# Reading a nanobody interface on a Tannerella protein, mutation by mutation

The starting design was a 123-residue nanobody set against an FAD-binding FR-type domain-containing protein from Tannerella, possibly just one domain of it.

Target: MKEIRLNQVREREWISESFAPEKAAITLRVEFEAQTPGNSLVVERSITGTDWVVAAIVAGYGSDARTQEFGVDGITRGQQLRLVAGAPAKGMYIE

Starting nanobody: QVQLQESGGGLVQAGSSLRLACAATGSFDGINYGGWYRQAPGKQRGMVAIIANTDRMLYADSVKGRFTISRDNAKNTVYLQMNSLKPEDTATYYCHALIMVPEDGGDGYLNYWGQGTQVTVSS

Backbone model:
Amino acid sequence: MKEIRLNQVREREWISESFAPEKAAITLRVEFEAQTPGNSLVVERSITGTDWVVAAIVAGYGSDARTQEFGVDGITRGQQLRLVAGAPAKGMYIE
Amino acid sequence: QVQLQESGGGLVQAGSSLRLACAATGSFDGINYGGWYRQAPGKQRGMVAIIANTDRMLYADSVKGRFTISRDNAKNTVYLQMNSLKPEDTATYYCHALIMVPEDGGDGYLNYWGQGTQVTVSS
């Protein structure tokens, strides 16, 4: 299990350092600090590390909207991922 | 009570533009994200575009470069600008939003769907 730290870059934007999984698929888990309107999660991909493309947008649902768990697949060699959130959160993944 | 109302659909010729709007009304704390889905006869409902509250946007491959999603937070409205329309874009377009409602025991977001607006593109 690998931890992903998100850092605040603007008032309503938290972005993780990039990470490069070794396998073509991972399971992501994200935990928000609180129930807020900003509890959406964006997964972005990049080959270059500077040009990022949105790959997925996920939001919490129901009584446990703070915790989101889902799969990301189609990861190619050399591809970097990062997480973008609208509120304070931490992440982790397994391969 | 929270409701989503779509508007802006219609019958147009190929190559035309339309702008769909989806307004959220009622009592709520905030909108996590909004989006547009479409369903053509004989097909499953599919994602067209989503915009997160971080303003990140996700588009279906079939509409990239032609459609633009946006929102106006002051009006609680999500828009879909549809340019260079094709007969293959003919469908019922549904607004979707994940909305936080305070009376819901503090549990976060609920899914809301509009009733749909028809877009018909003739060749």

Numbering runs sequentially along each chain, with no antibody scheme. The nanobody's CDR2 lay across target strands bearing Val42, Val54, Ile57 and Val84. CDR1 and CDR3 met the target loops spanning Gln35 to Ser40 and Ala59 to Gly62.

All structures and binding effects here were computed, and none was measured in a laboratory. Every mutation was on the nanobody, and each step built on the best design so far.

## Step 1: Arg56 and Met100

Tyrosine went in place of both Arg56 and Met100. The arginine had formed salt bridges with target Glu13 and Glu44 while lying against Val42, Val54 and Val84, close to the like-charged Arg82. The methionine had rested on target Gln35, Thr36 and Pro37.

For this pair, predicted binding was far lower, and no reliable pose emerged. Losing the salt bridges was a plausible cause, though this step could not separate the mutations.

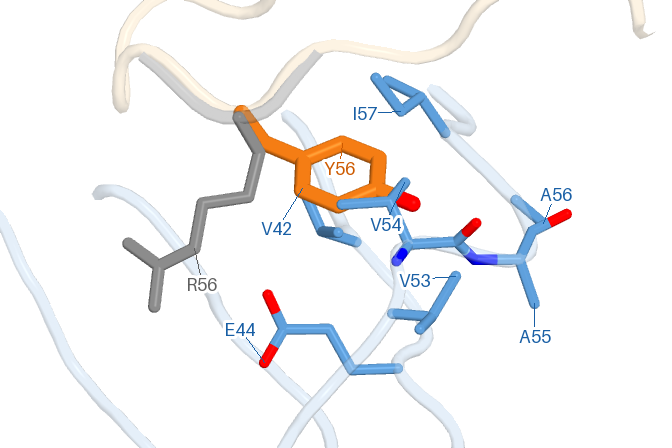
Tyrosine in place of Arg56, overlaid on the earlier pose near Glu44 and Val54, with the old side chain gray, the new one orange and target residues blue. Dashes in these pictures mark polar contacts in a single prediction; the description keeps to bonds found in a majority of the models.

## Step 2: Ile50 and Met57

Phenylalanine went in place of Ile50, which had leaned on target Ile57, and alanine in place of the nanobody's Met57, which had only grazed target Val54 and Ile57.

Against the best design so far, the predicted outcome was a heavy loss. The complex had no dependable arrangement, leaving either mutation a possible cause.

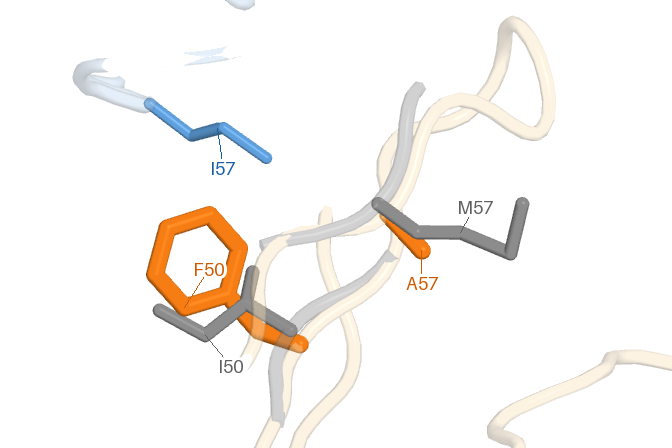
Phenylalanine in place of Ile50 and alanine in place of Met57, overlaid on the earlier pose beside target Ile57.

## Step 3: Arg56 and Gly108

Proline went in place of the salt-bridging Arg56, and valine in place of Gly108, which had brushed target Gln35 and Gly62.

With both present, modelled binding was much weaker, and the nanobody's placement was uncertain. Proline lacks arginine's charge and reach, while valine restricts a backbone that glycine leaves flexible, so either could have hurt.

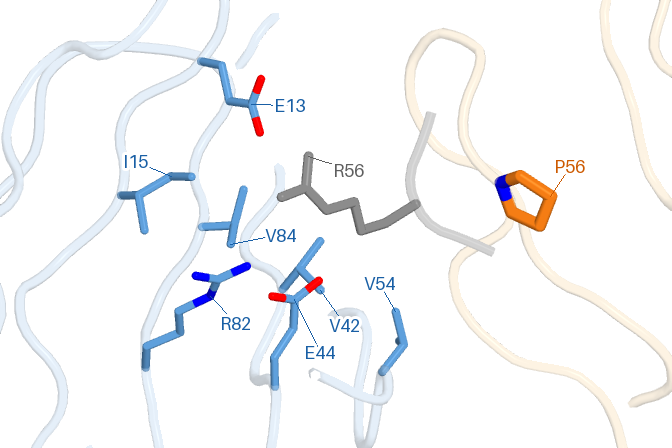
Proline in place of Arg56, overlaid on the earlier pose near target Glu13, Glu44 and Val54.

## Step 4: Asn53

Serine went in place of Asn53 in CDR2. The asparagine had hydrogen-bonded to target Ser40 and the Pro37 backbone, and sat against Gly38.

For this mutation, predicted binding was higher, and it was carried forward. Ser53 kept only the bond to Ser40, but neighboring Thr54 picked up contact with target Ala85. A smaller polar side chain may have let CDR2 settle more comfortably.

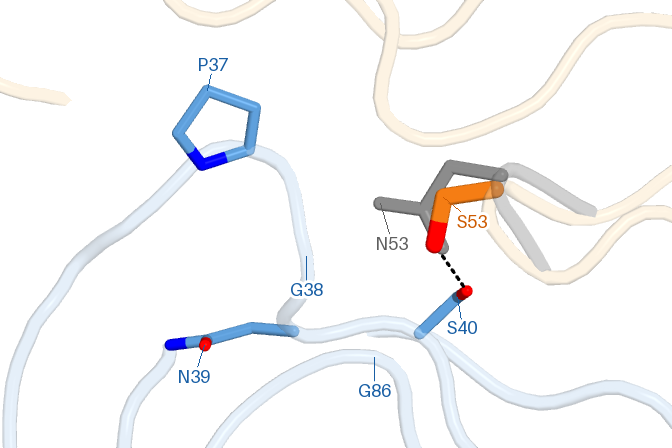
Serine in place of Asn53, beside target Pro37, Gly38 and Ser40.

## Step 5: Ile50

Phenylalanine went in place of Ile50, the contact to target Ile57, this time alone.

The computed outcome was a large loss, with no trustworthy pose. This mutation could therefore have accounted for step 2 by itself. Both side chains are hydrophobic, which suggested that the spot needed isoleucine's particular size and shape.

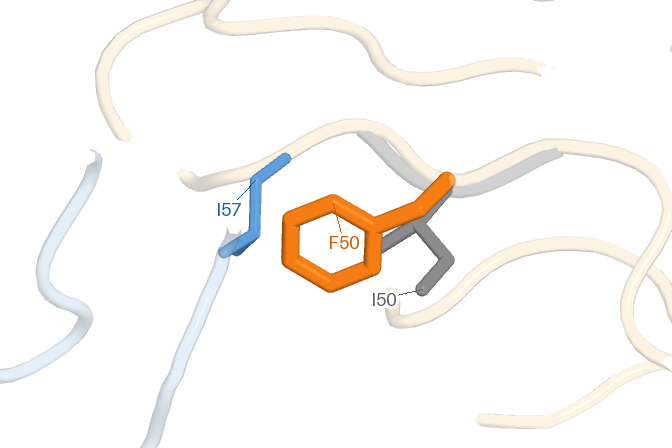
Phenylalanine in place of Ile50, overlaid on the earlier pose beside target Ile57.

## Step 6: Thr54

Asparagine went in place of Thr54, which had nestled against target Val84 and Ala85.

With it, binding was predicted to be far weaker than for the best design so far, and no pose was well defined. Threonine's methyl group probably suited that nonpolar patch better than an amide did.

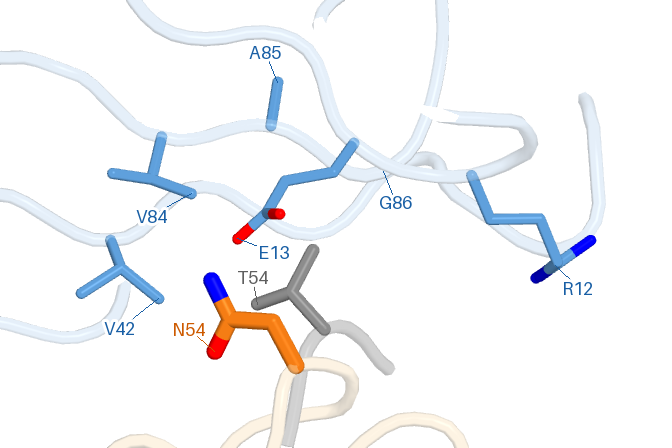
Asparagine in place of Thr54, near target Val42, Val84 and Ala85.

## Step 7: Asn32 and Thr54

Phenylalanine went in place of Asn32, which had touched target Ser40 and hydrogen-bonded to the Pro37 backbone. Aspartate went in place of Thr54, next to target Val84 and Ala85.

For the pair, expected binding was much lower, without a credible docking. One mutation removed a hydrogen-bonding group and the other brought charge to a nonpolar patch, so both were suspects.

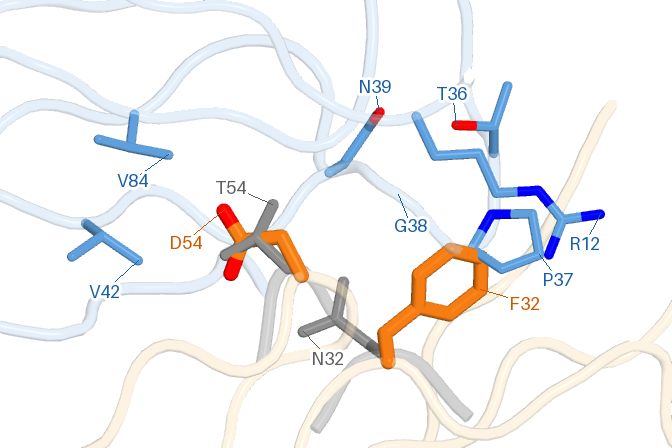
Phenylalanine in place of Asn32 and aspartate in place of Thr54, overlaid on the earlier pose near target Pro37 and Val84.

## Step 8: Met100

Tyrosine went in place of Met100, the CDR3 residue covering target Gln35, Thr36 and Pro37.

The predicted outcome was a wash, and the mutation was not kept. Tyr100 covered the same stretch and hydrogen-bonded to the Gln35 backbone, but the nanobody's Asp107 lost its own bond to Gln35. The two effects may have cancelled.

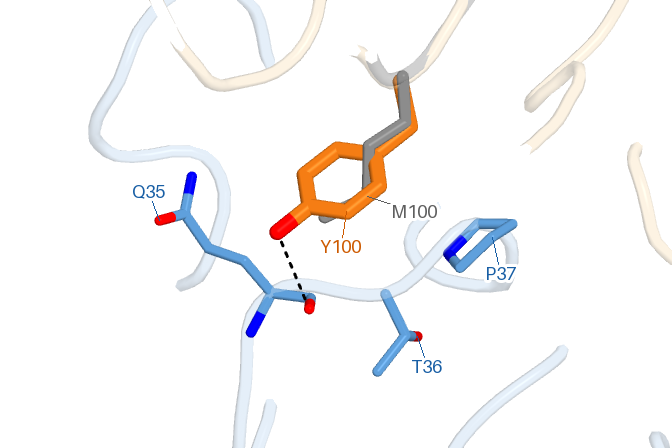
Tyrosine in place of Met100, alongside target Gln35, Thr36 and Pro37.

## Step 9: Leu58 and His96

Isoleucine went in place of Leu58, which had rested against target Val54 and Ile57, and methionine in place of His96, which had skimmed target Tyr61.

With these, modelled binding was far weaker, and the pose was unresolved. Isoleucine branches nearer the backbone than leucine and may have fitted poorly, but the methionine could also have been responsible.

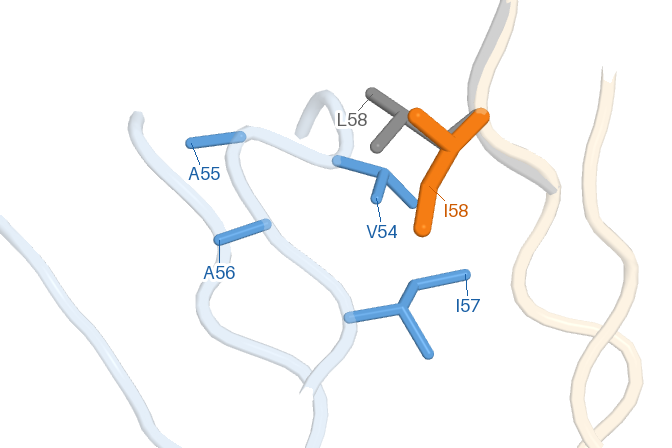
Isoleucine in place of Leu58, overlaid on the earlier pose near target Val54 and Ile57.

## Step 10: Thr54 and Met100

Tryptophan went in place of Thr54, beside target Val84 and Ala85, and phenylalanine in place of Met100, over target Gln35 to Pro37.

For this combination, predicted binding was sharply lower, with no convincing placement. Position 100 had already tolerated an aromatic ring, so tryptophan's bulk was the likelier problem, though it was never tested alone.

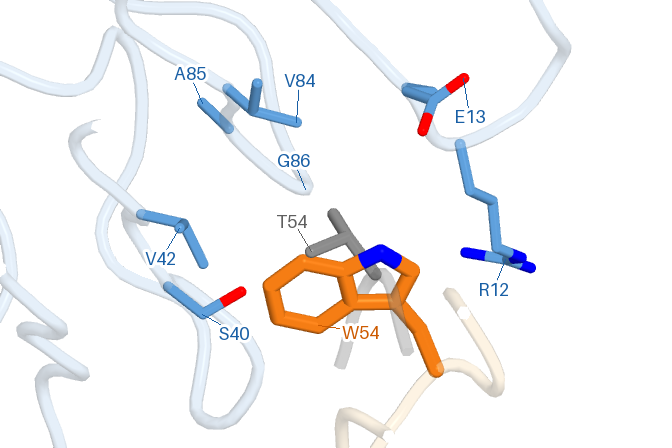
Tryptophan in place of Thr54, near target Val42, Val84 and Ala85.

## Step 11: Arg56

Tyrosine alone went in place of Arg56, which still linked target Glu13 and Glu44 across the neighboring valines.

The computed outcome was a major loss, and no firm pose was found. Together with step 8, this pointed to position 56 as the trouble in step 1. Arginine apparently suited the site by laying its carbon chain over the valines and offering its charge to the glutamates.

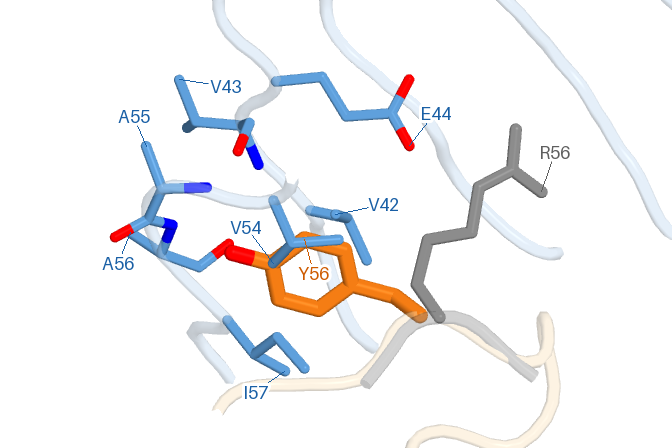
Tyrosine in place of Arg56, overlaid on the earlier pose near target Val42, Glu44 and Val54.

## Step 12: Met100 and Tyr109

Tyrosine went in place of Met100, over target Gln35 to Pro37, and asparagine in place of Tyr109. That tyrosine had contacted target Thr36, Asn39, Gly60 and Ala65, hydrogen-bonded to the Thr36 backbone, and paired backbone to backbone with Gly62.

With both, predicted binding was stronger than for the best design so far, and both were kept. Asn109 preserved those hydrogen bonds without the ring's packing, Tyr100 bonded to the Gln35 backbone, and the nanobody's Asn32 settled against Pro37. Since Tyr100 alone had been neutral, the gain probably came from Asn109 or the pairing, perhaps through less crowding between the target loops.

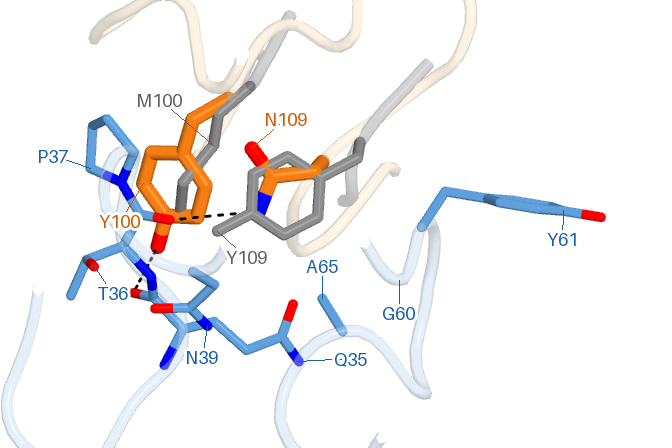
Asparagine in place of Tyr109 and tyrosine in place of Met100, near target Gln35, Thr36 and Gly60.

## Step 13: Gly30 and Ile50

Aspartate went in place of Gly30, which had lightly touched target Pro37, and threonine in place of Ile50, against target Ile57.

For these mutations, modelled binding was lower. The nanobody took a different pose, in which Asp30 found no consistent partner and Thr50 just grazed target Val54. Threonine may have been too small and polar to hold Ile57, though the aspartate's share was unknown.

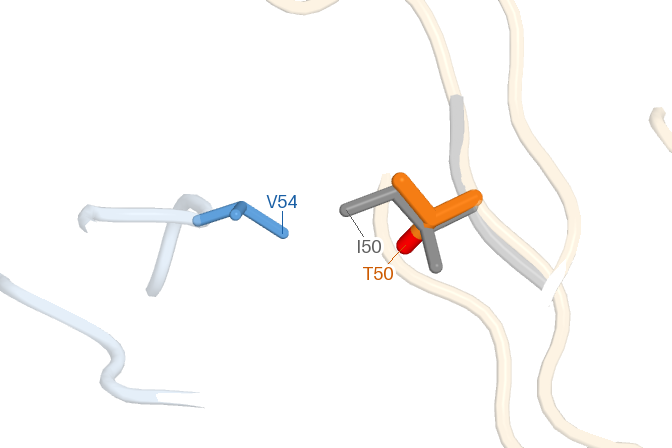
Threonine in place of Ile50 near target Val54, with the previous nanobody overlaid on the new pose.

## Step 14: Thr54

Asparagine went in place of Thr54, now in the updated design, where the threonine still met target Val84 and Ala85.

The predicted outcome was a large loss. Asn54 only brushed target Val42 and Val84, and the nanobody's Ser53 lost its bond to Ser40. New hydrogen bonds from Asn32 to the target's Pro37 backbone and from Asn109 to Gln35 evidently did not compensate. As in step 6, an amide seemed a poor match for this patch.

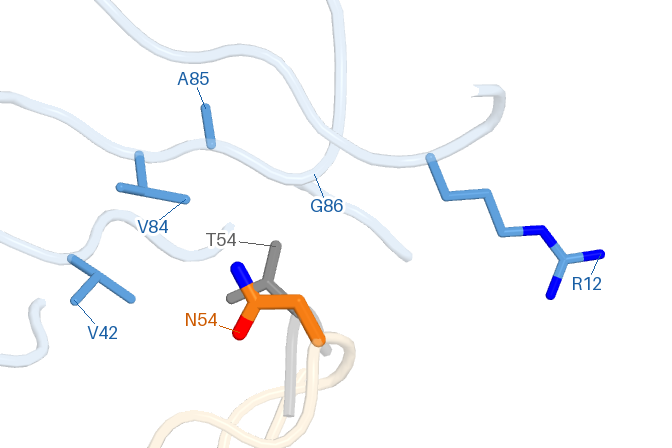
Asparagine in place of Thr54, beside target Val42, Val84 and Ala85.

## Step 15: Leu58

Arginine went in place of Leu58, the hydrophobic partner of target Val54 and Ile57.

With it, expected binding was weaker. Arg58 moved to target Ala55, touching it and hydrogen-bonding to its backbone, while the nanobody's Tyr33 gained contact with Ile57. Leucine's fit against the nonpolar side chains was probably worth more than the new bond.

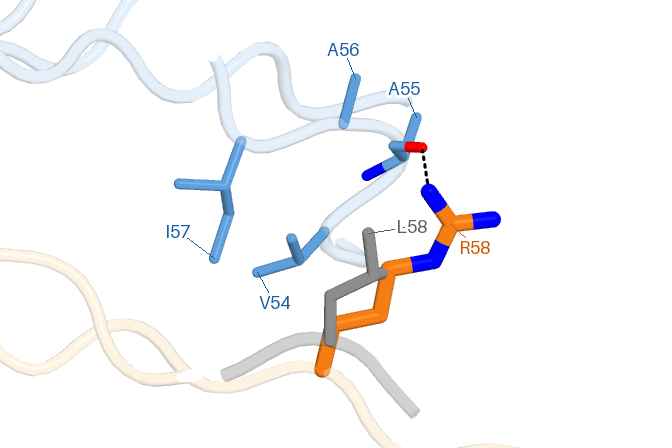
Arginine in place of Leu58, near target Val54, Ala55 and Ile57.

## Step 16: Met57

Leucine went in place of Met57, which had only glancing contact with target Val54 and Ile57.

For this mutation, predicted binding was lower. Leu57 touched the same residues just as lightly, so local contacts did not explain the result. Farther off, CDR3 lost Leu98's contact with target Tyr61 and Asn109's backbone bond to Gly62.

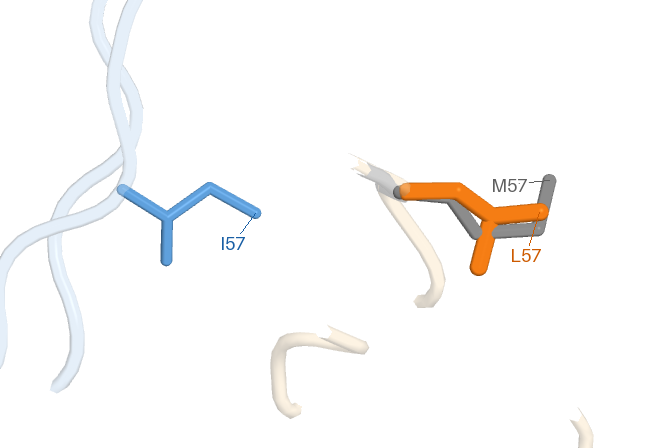
Leucine in place of Met57, beside target Ile57.

## Step 17: Tyr33 and Met57

Methionine went in place of Tyr33, which had lain against target Ala59, and alanine in place of Met57, at the fringe of target Val54 and Ile57.

The computed outcome was a gain, and both were kept. Met33 reached target Ile57, while Ala57 stayed marginal. Asn32 traded one hydrogen bond to target Ser40 for another through its own backbone, Ser53 gained one to the Gly38 backbone, and Asn109 switched from the Thr36 backbone to that of Gly60. Flexible methionine may have improved the packing around Ile57, but neither mutation was tested alone.

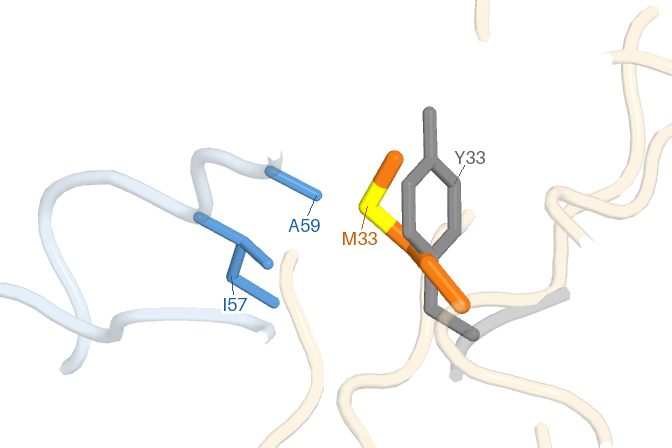
Methionine in place of Tyr33, near target Ile57 and Ala59.

## What this target wants

The best design overall carried Met33, Ser53, Ala57, Tyr100 and Asn109. Its predicted binding was far better than the starting design's, and its interface was modelled with confidence.

Final nanobody: QVQLQESGGGLVQAGSSLRLACAATGSFDGINMGGWYRQAPGKQRGMVAIIASTDRALYADSVKGRFTISRDNAKNTVYLQMNSLKPEDTATYYCHALIYVPEDGGDGNLNYWGQGTQVTVSS

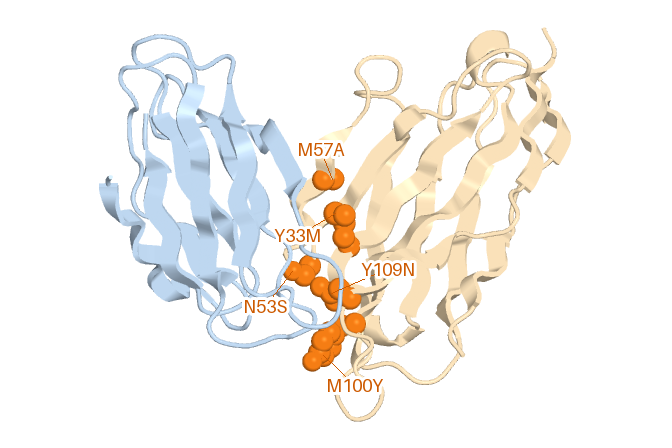
The final complex, with the target pale blue, the nanobody pale orange and side chains that differ from the start as orange spheres.

On the target's strands, the predictions favored close-fitting aliphatic side chains: Ile50 and Leu58 around target Ile57, joined by Ala52 and Met33, with compact Thr54 against Val84 and Ala85. They also favored Arg56, spanning the valines to reach target Glu13 and Glu44.

Along the target's loops, they favored small polar residues, with Asn32 and Ser53 hydrogen-bonding around Gly38 and Ser40, and Asn109 to the Gly60 and Gly62 backbones. Position 100 accepted methionine or tyrosine over Gln35 to Pro37, while Leu98 and Asn111 covered target Ala59 and Tyr61.

The clearest things to avoid, by these predictions, were phenylalanine at 50, asparagine at 54 and tyrosine at 56, followed by leucine at 57 and arginine at 58. An extra hydrogen bond did not reliably help, and side chains that matched the local shape and polarity seemed to matter more.